Q: The target is the flagellar protein FliT from Enterobacteriaceae: MTHDALRQQIESLLVAMSDSLDKQRWRRLPALHRRLMMLFAQYRDAAPSPDELADLKARLRDGFAQIIARRQARAGQLQARMEKHRQQQEGRLAYSMVNLVAEQTS

The starting nanobody is: EVQLVESGGRLVRTGGSLRLSCAASGDISRIVDMGWFRQAPGKEREVVAEIIVIVGETWHADFVKGRFTISRDNAKNTVYLQMNSLKPEDTAVYYCAAKTLSARGSQYDHWGQGTQVTVSS

Predicted complex (target, then binder):
Amino acid sequence: MTHDALRQQIESLLVAMSDSLDKQRWRRLPALHRRLMMLFAQYRDAAPSPDELADLKARLRDGFAQIIARRQARAGQLQARMEKHRQQQEGRLAYSMVNLVAEQTS
Amino acid sequence: EVQLVESGGRLVRTGGSLRLSCAASGDISRIVDMGWFRQAPGKEREVVAEIIVIVGETWHADFVKGRFTISRDNAKNTVYLQMNSLKPEDTAVYYCAAKTLSARGSQYDHWGQGTQVTVSS
Repeated sequence: MTHDALRQQIESLLVAMSDSLDKQRWRRLPALHRRLMMLFAQYRDAAPSPDELADLKARLRDGFAQIIARRQARAGQLQARMEKHRQQQEGRLAYSMVNLVAEQTS
Repeated sequence: EVQLVESGGRLVRTGGSLRLSCAASGDISRIVDMGWFRQAPGKEREVVAEIIVIVGETWHADFVKGRFTISRDNAKNTVYLQMNSLKPEDTAVYYCAAKTLSARGSQYDHWGQGTQVTVSS
């Protein structure tokens, strides 16, 4: 496979990863990332020019940074929802003093 | 440009099975995702199943779980929807769709003309 064809497949995987985040289908991200890294290794072995390689590395770095930022934002949203739920539970007759609130934070 | 042609829709009895096909042609190397959507009369179009072309990872809507399976024949550039245990509620026009590298966001940017599936009582 030419390095131009490998480049296009890598681009397709970045789009698929972003789309998976948009659709909240997080479970498929590890498989997509694993295939992308395999293709990137093949791309390097296909001996692209230094400028082509640097450009693809920059695009991957930017793409992964965006994916990481979106995952962190989602994790923060989930954490905030769990904290609100915990506070509501604590504000009740919940001095049956069950340790359910502490276990929810794990 | 990508072209999609669906086939296989017909009348079947409740409990029956049917396999839809979607042949892709044109600039198929640019396809990222393919999927099946359906639209019943008076209802919004809804996603049924999707497949990420390069890795073969699939997704199915909960309302078809265990009954429908999307698959792809890479050599023929054809995506299938195997539909089992069909119910009258599955009656709809089924559309094949593709998302290419040119699509904006999560939008599917190429659509077939649709194939009618009718499930009788």

A: All structures and binding outcomes here come from computation, not from experiment.

Q: Numbering each chain sequentially, what does E57D do in the binder's CDR2?

A: It ranks about level with the start, which remains the template. E57 only grazes target A31, whereas the shorter aspartate lies against target R28 and forms a salt bridge with it. Elsewhere, binder S106 loses its hydrogen bond to target D19, which may offset the gain.

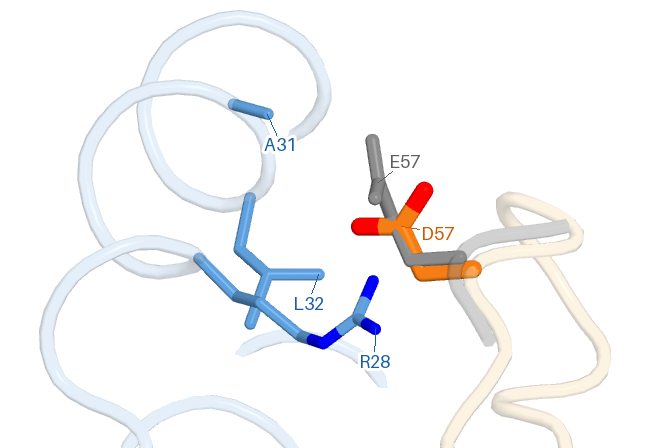
E57D, with the old side chain in gray, the new one in orange and target R28, A31 and L32 in blue. Throughout, dashed lines are the polar contacts of just the one model drawn; the text counts only contacts that most of the models share.

Q: What about K99R in CDR3?

A: The modelled interface deteriorates. K99 forms a salt bridge with target D19, and the arginine variant cannot be placed reliably. Since the charge is preserved, lysine's size or geometry probably matters too.

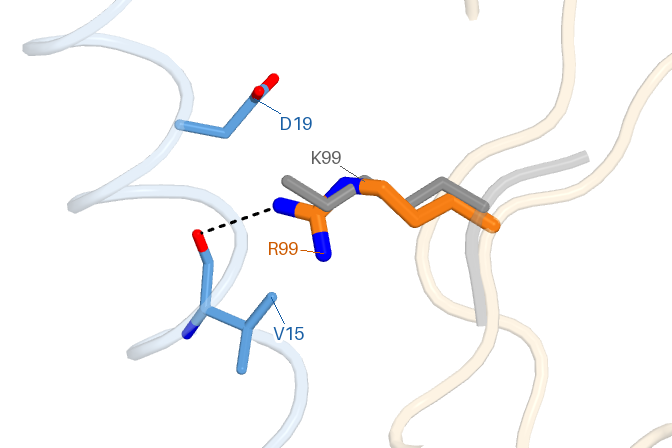
K99R beside target V15 and D19.

Q: And D33H in CDR1?

A: This variant ranks higher and becomes the template. D33 holds a negative charge close to target D19, while histidine rests against target A16 and D19 and hydrogen-bonds to the latter. Relief of the repulsion likely outweighs the loss of binder S106's hydrogen bond to the same aspartate.

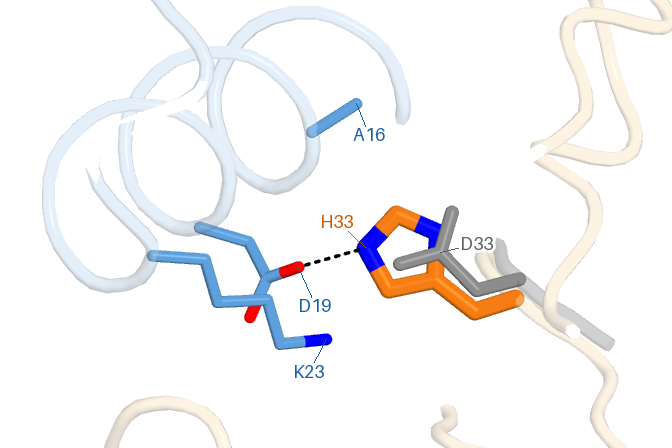
D33H with target A16, D19 and K23.

Q: How does I54V in CDR2 fare?

A: The ranking hardly moves, so I54 stays. Isoleucine touches target Q9 and L13; valine, one carbon smaller, keeps only L13. The contact with Q9 seems dispensable.

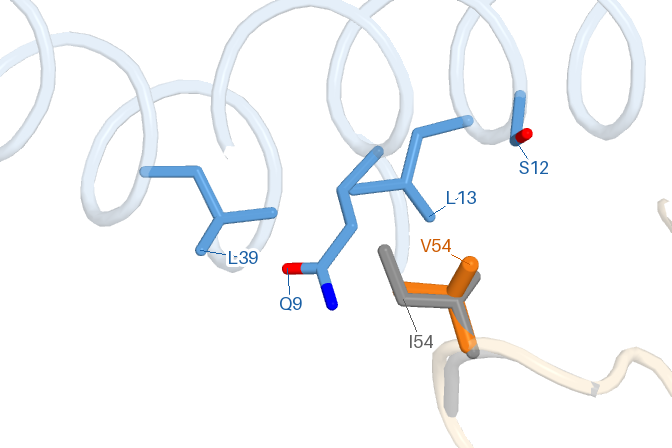
I54V among target Q9, S12, L13 and L39.

Q: What happens with H33K?

A: Predicted binding is about the same, and the template keeps histidine. Lysine forms a salt bridge with target D19 but approaches the like charge of target K23. Other contacts shift: binder I52, for example, trades target L32 for D19, and binder E50 loses its bridge to target R25. Gains and losses plausibly cancel.

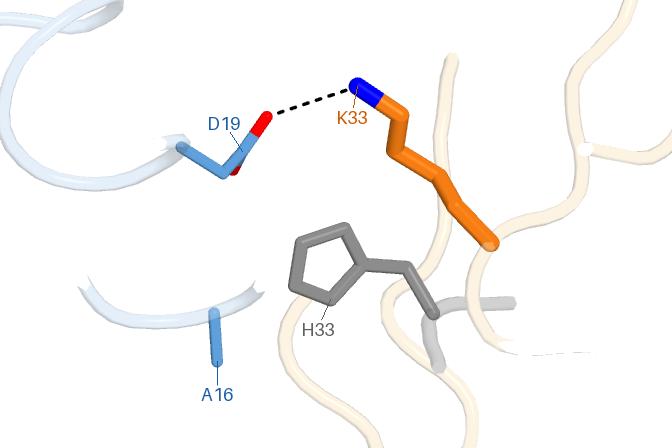
H33K next to target A16 and D19.

Q: And V55W in CDR2?

A: It is far inferior by the score. Valine nestles against L32 and R35 on a target helix, and with tryptophan no dependable binding arrangement emerges. The bulky indole may not fit there.

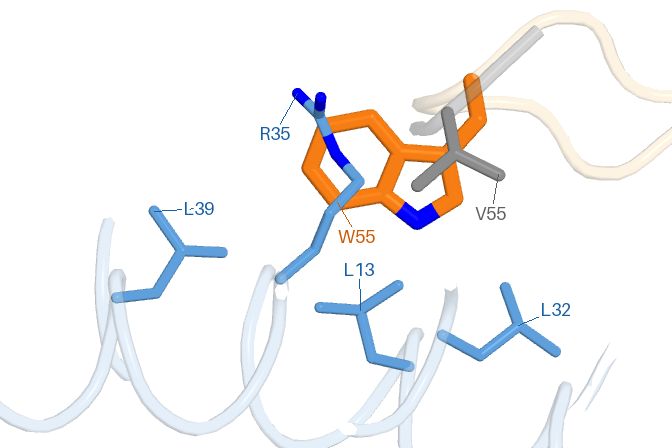
V55W with target L13, L32, R35 and L39.

Q: What does K99G do?

A: The variant is predicted to bind much more weakly. Glycine removes the side chain that pairs with target D19, and the prediction settles on no clear placement. Added loop flexibility could compound the loss of the salt bridge.

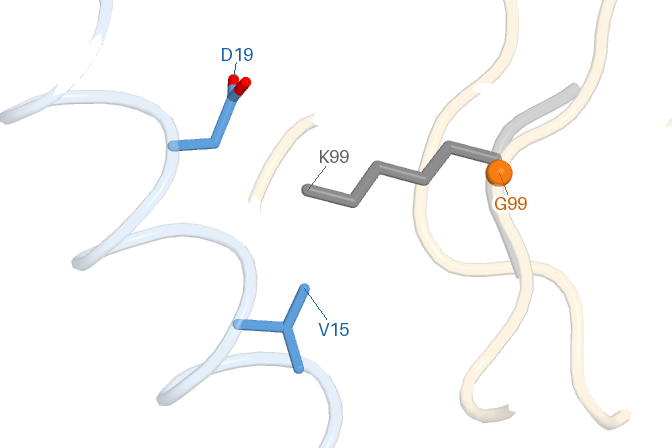
K99G near target V15 and D19.

Q: How about E50K in CDR2?

A: The modelled interface deteriorates sharply. E50 forms salt bridges with both K23 and R25 of the target. The variant's position is uncertain, but those two positive residues would be expected to repel a lysine.

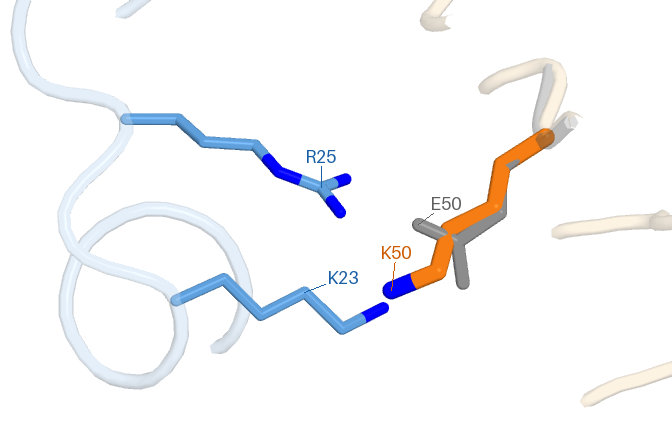
E50K laid onto the earlier design's pose, with target K23 and R25.

Q: What does E57D do on the template carrying H33?

A: Here the modelled interface improves, and the mutation is carried forward. E57 only brushes target R28 and A31, while D57 makes a salt bridge with R28. That bridge brings no net gain in the starting design, so its value appears to depend on the rest of the interface.

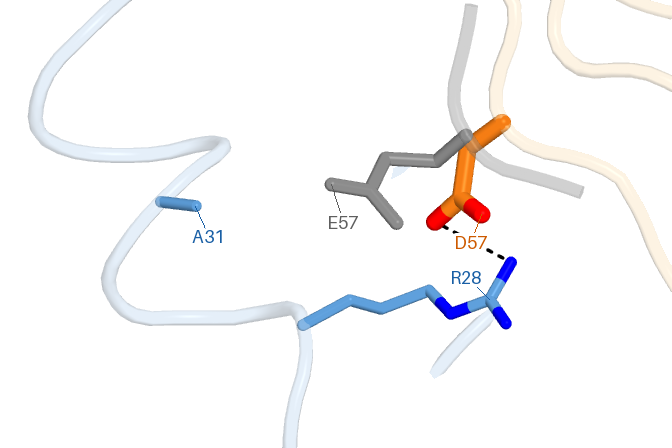
E57D beside target R28 and A31.

Q: What about L101Y in CDR3?

A: It ranks far lower. Leucine lies against target E11, and the tyrosine variant has no trustworthy placement. A rigid aromatic ring may suit this stretch of helix poorly.

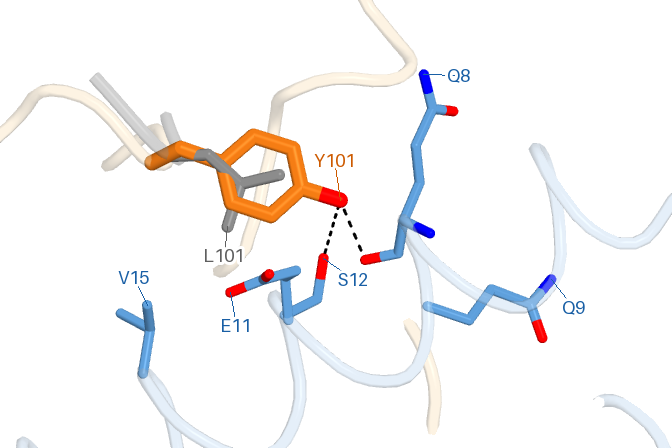
L101Y with target Q8, Q9, E11, S12 and V15.

Q: And L101R?

A: Much weaker binding is predicted. Yet arginine keeps the contact with target E11, adds S12 and V15, and hydrogen-bonds to S12, while binder H33 gains packing against target D19. The contacts do not explain this result.

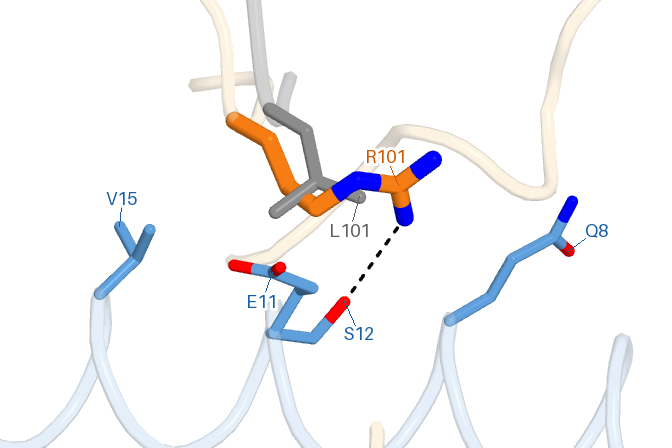
L101R among target Q8, E11, S12 and V15.

Q: How does K99D compare with the template?

A: By the score, it is greatly inferior. K99 both touches target D19 and pairs with its charge. The aspartate variant cannot be positioned with confidence, probably because that attraction gives way to repulsion between two acids.

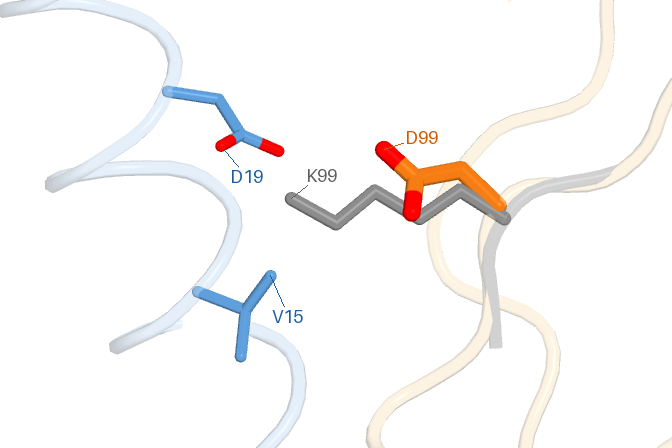
K99D laid onto the earlier design's pose, with target V15 and D19.

Q: What comes of L101F?

A: The modelled interface deteriorates markedly. Leucine's contact with target E11 gives way to an uncertain arrangement. Phenylalanine is nonpolar and lacks tyrosine's hydroxyl, so the likelier problem is size or shape: all three replacements are larger than leucine.

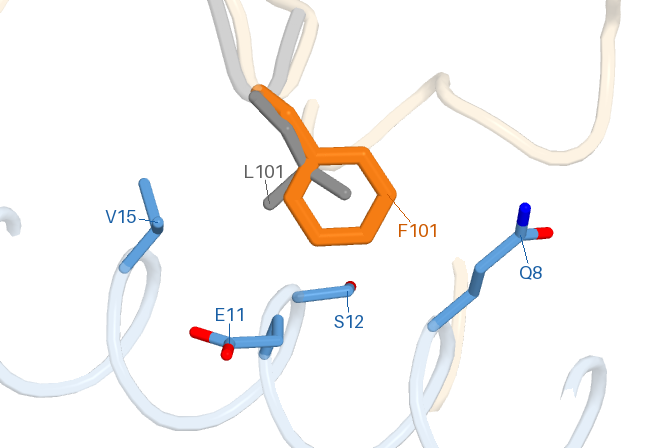
L101F near target Q8, E11, S12 and V15.

Q: And H33I?

A: This variant is predicted to bind more tightly and becomes the template. Histidine touches target A16 and hydrogen-bonds to D19, whereas isoleucine simply rests against D19. The contacts alone do not account for the gain, but they suggest that this position needs no polar bond to the target.

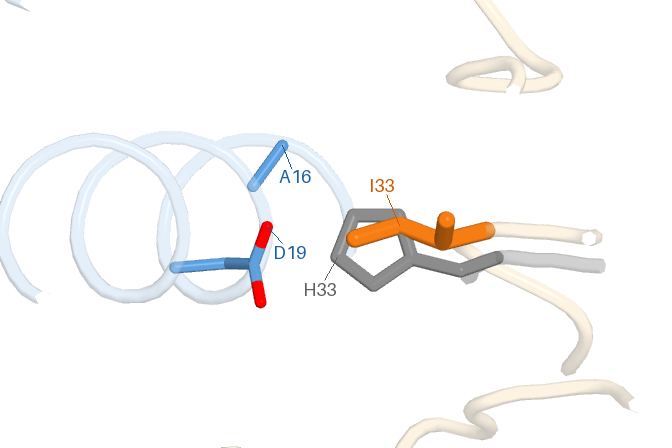
H33I beside target A16 and D19.

Q: What does W59L do in CDR2?

A: It ranks lower, so W59 stays. Both side chains lie against target R25. Tryptophan's broad aromatic face probably suits arginine better, since it allows a cation–π interaction that leucine cannot offer.

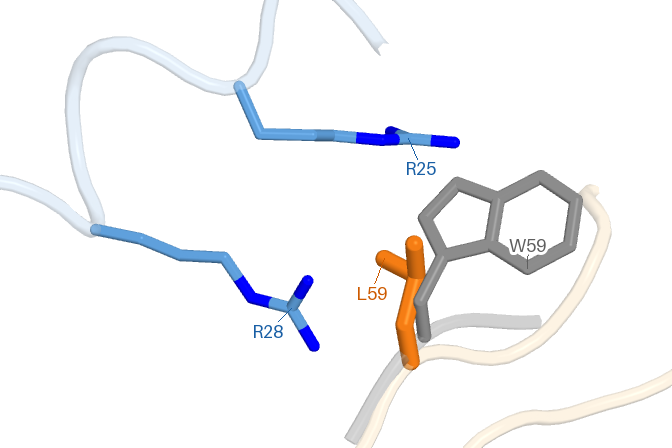
W59L with target R25 and R28.

Q: How about S106G in CDR3?

A: The variant is on a par with the template and is not adopted. Serine makes only glancing contact with target D22 here, and glycine has no consistent partner, so there seems to be little to lose.

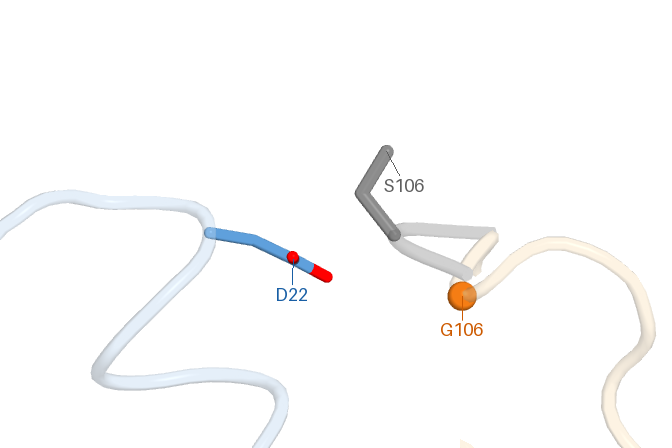
S106G next to target D22.

Q: And S106T?

A: The ranking is again essentially unchanged, and serine stays. Threonine, with its extra methyl group, packs against target D22 and K23, but that added contact apparently contributes little.

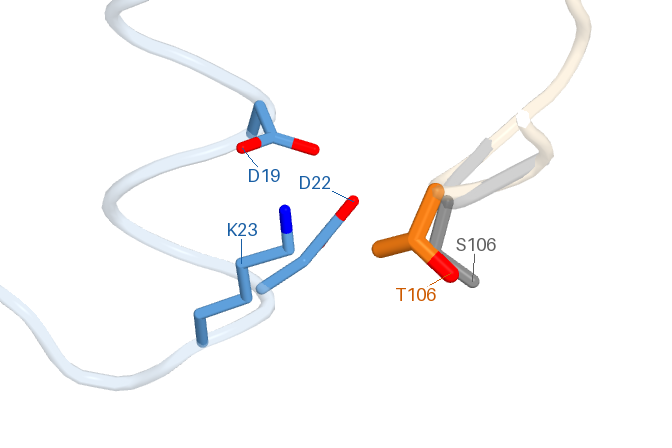
S106T with target D19, D22 and K23.

Q: What happens with I52Q in CDR2?

A: It is expected to bind far more weakly. Isoleucine sits against target A16 and R28, and glutamine exchanges that packing for a hydrogen bond to target S20. The bond probably cannot repay the lost nonpolar contact and the cost of taking an amide out of water.

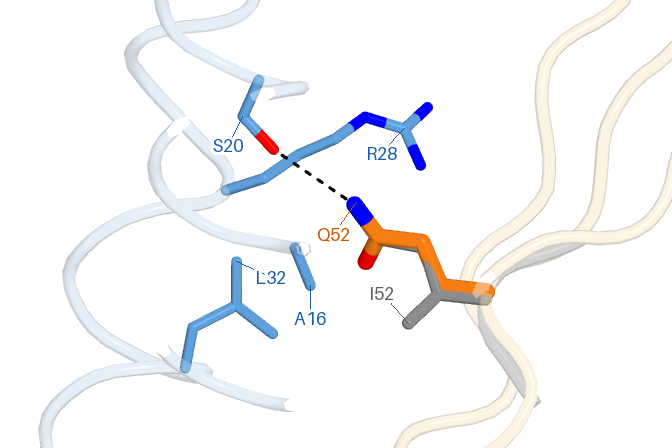
I52Q among target A16, S20, R28 and L32.

Q: And I52H?

A: This one also ranks much lower. Histidine keeps target A16 and R28, adds L32 and hydrogen-bonds to R28, and binder S106 gains a backbone hydrogen bond with target D22. However, binder I54 loses target L13, and binder E50 comes near the like charge of target D19. A polar ring may fit this site poorly and disturb its neighbours.

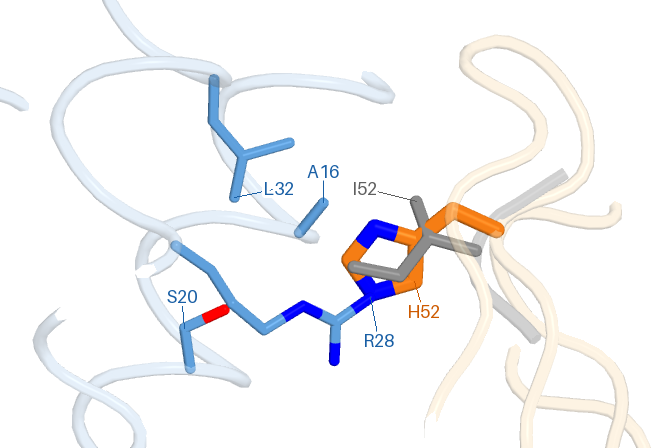
I52H with target A16, S20, R28 and L32.

Q: Which design ranks highest overall?

A: The template carrying D33I/E57D, which ranks far above the start, with a moderately confident predicted interface. Its sequence is: EVQLVESGGRLVRTGGSLRLSCAASGDISRIVIMGWFRQAPGKEREVVAEIIVIVGDTWHADFVKGRFTISRDNAKNTVYLQMNSLKPEDTAVYYCAAKTLSARGSQYDHWGQGTQVTVSS

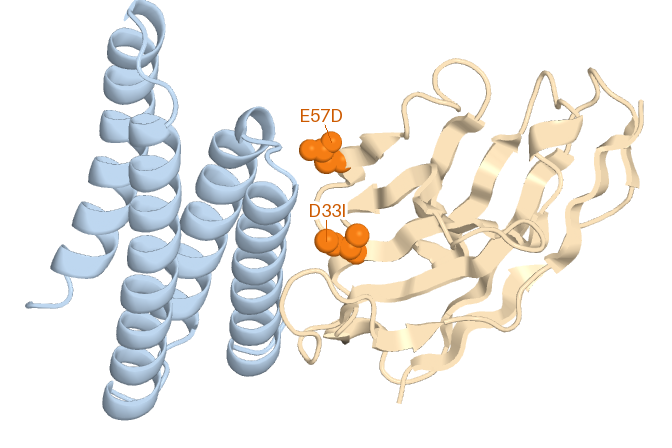
The final complex, with the target in pale blue, the binder in pale orange and the D33I/E57D side chains as orange spheres.

Q: What does this target want from a binder?

A: The predictions favor matched charges: binder K99 against target D19, E50 against target K23 and R25, and the short acid D57 against target R28. At binder position 33 they prefer isoleucine to histidine, which is level with lysine and above aspartate.

They also favor compact aliphatic side chains along the target's helices: binder I52 on A16 and R28, V55 on L32 and R35, and L101 on Q8, E11 and S12. Binder W59 supplies an aromatic surface for target R25. Binder S29 hydrogen-bonds to target Q8, and V32 lies against target S12, V15 and A16, though no variant tests either. Binder position 54 tolerates valine, and 106 glycine or threonine.

In the binder, the predictions disfavor an acid at 33, reversed charge at 50 or 99, arginine or glycine at 99, polar residues at 52, leucine at 59, and extra bulk at 55 or 101. Added contacts alone do not ensure a better modelled interface.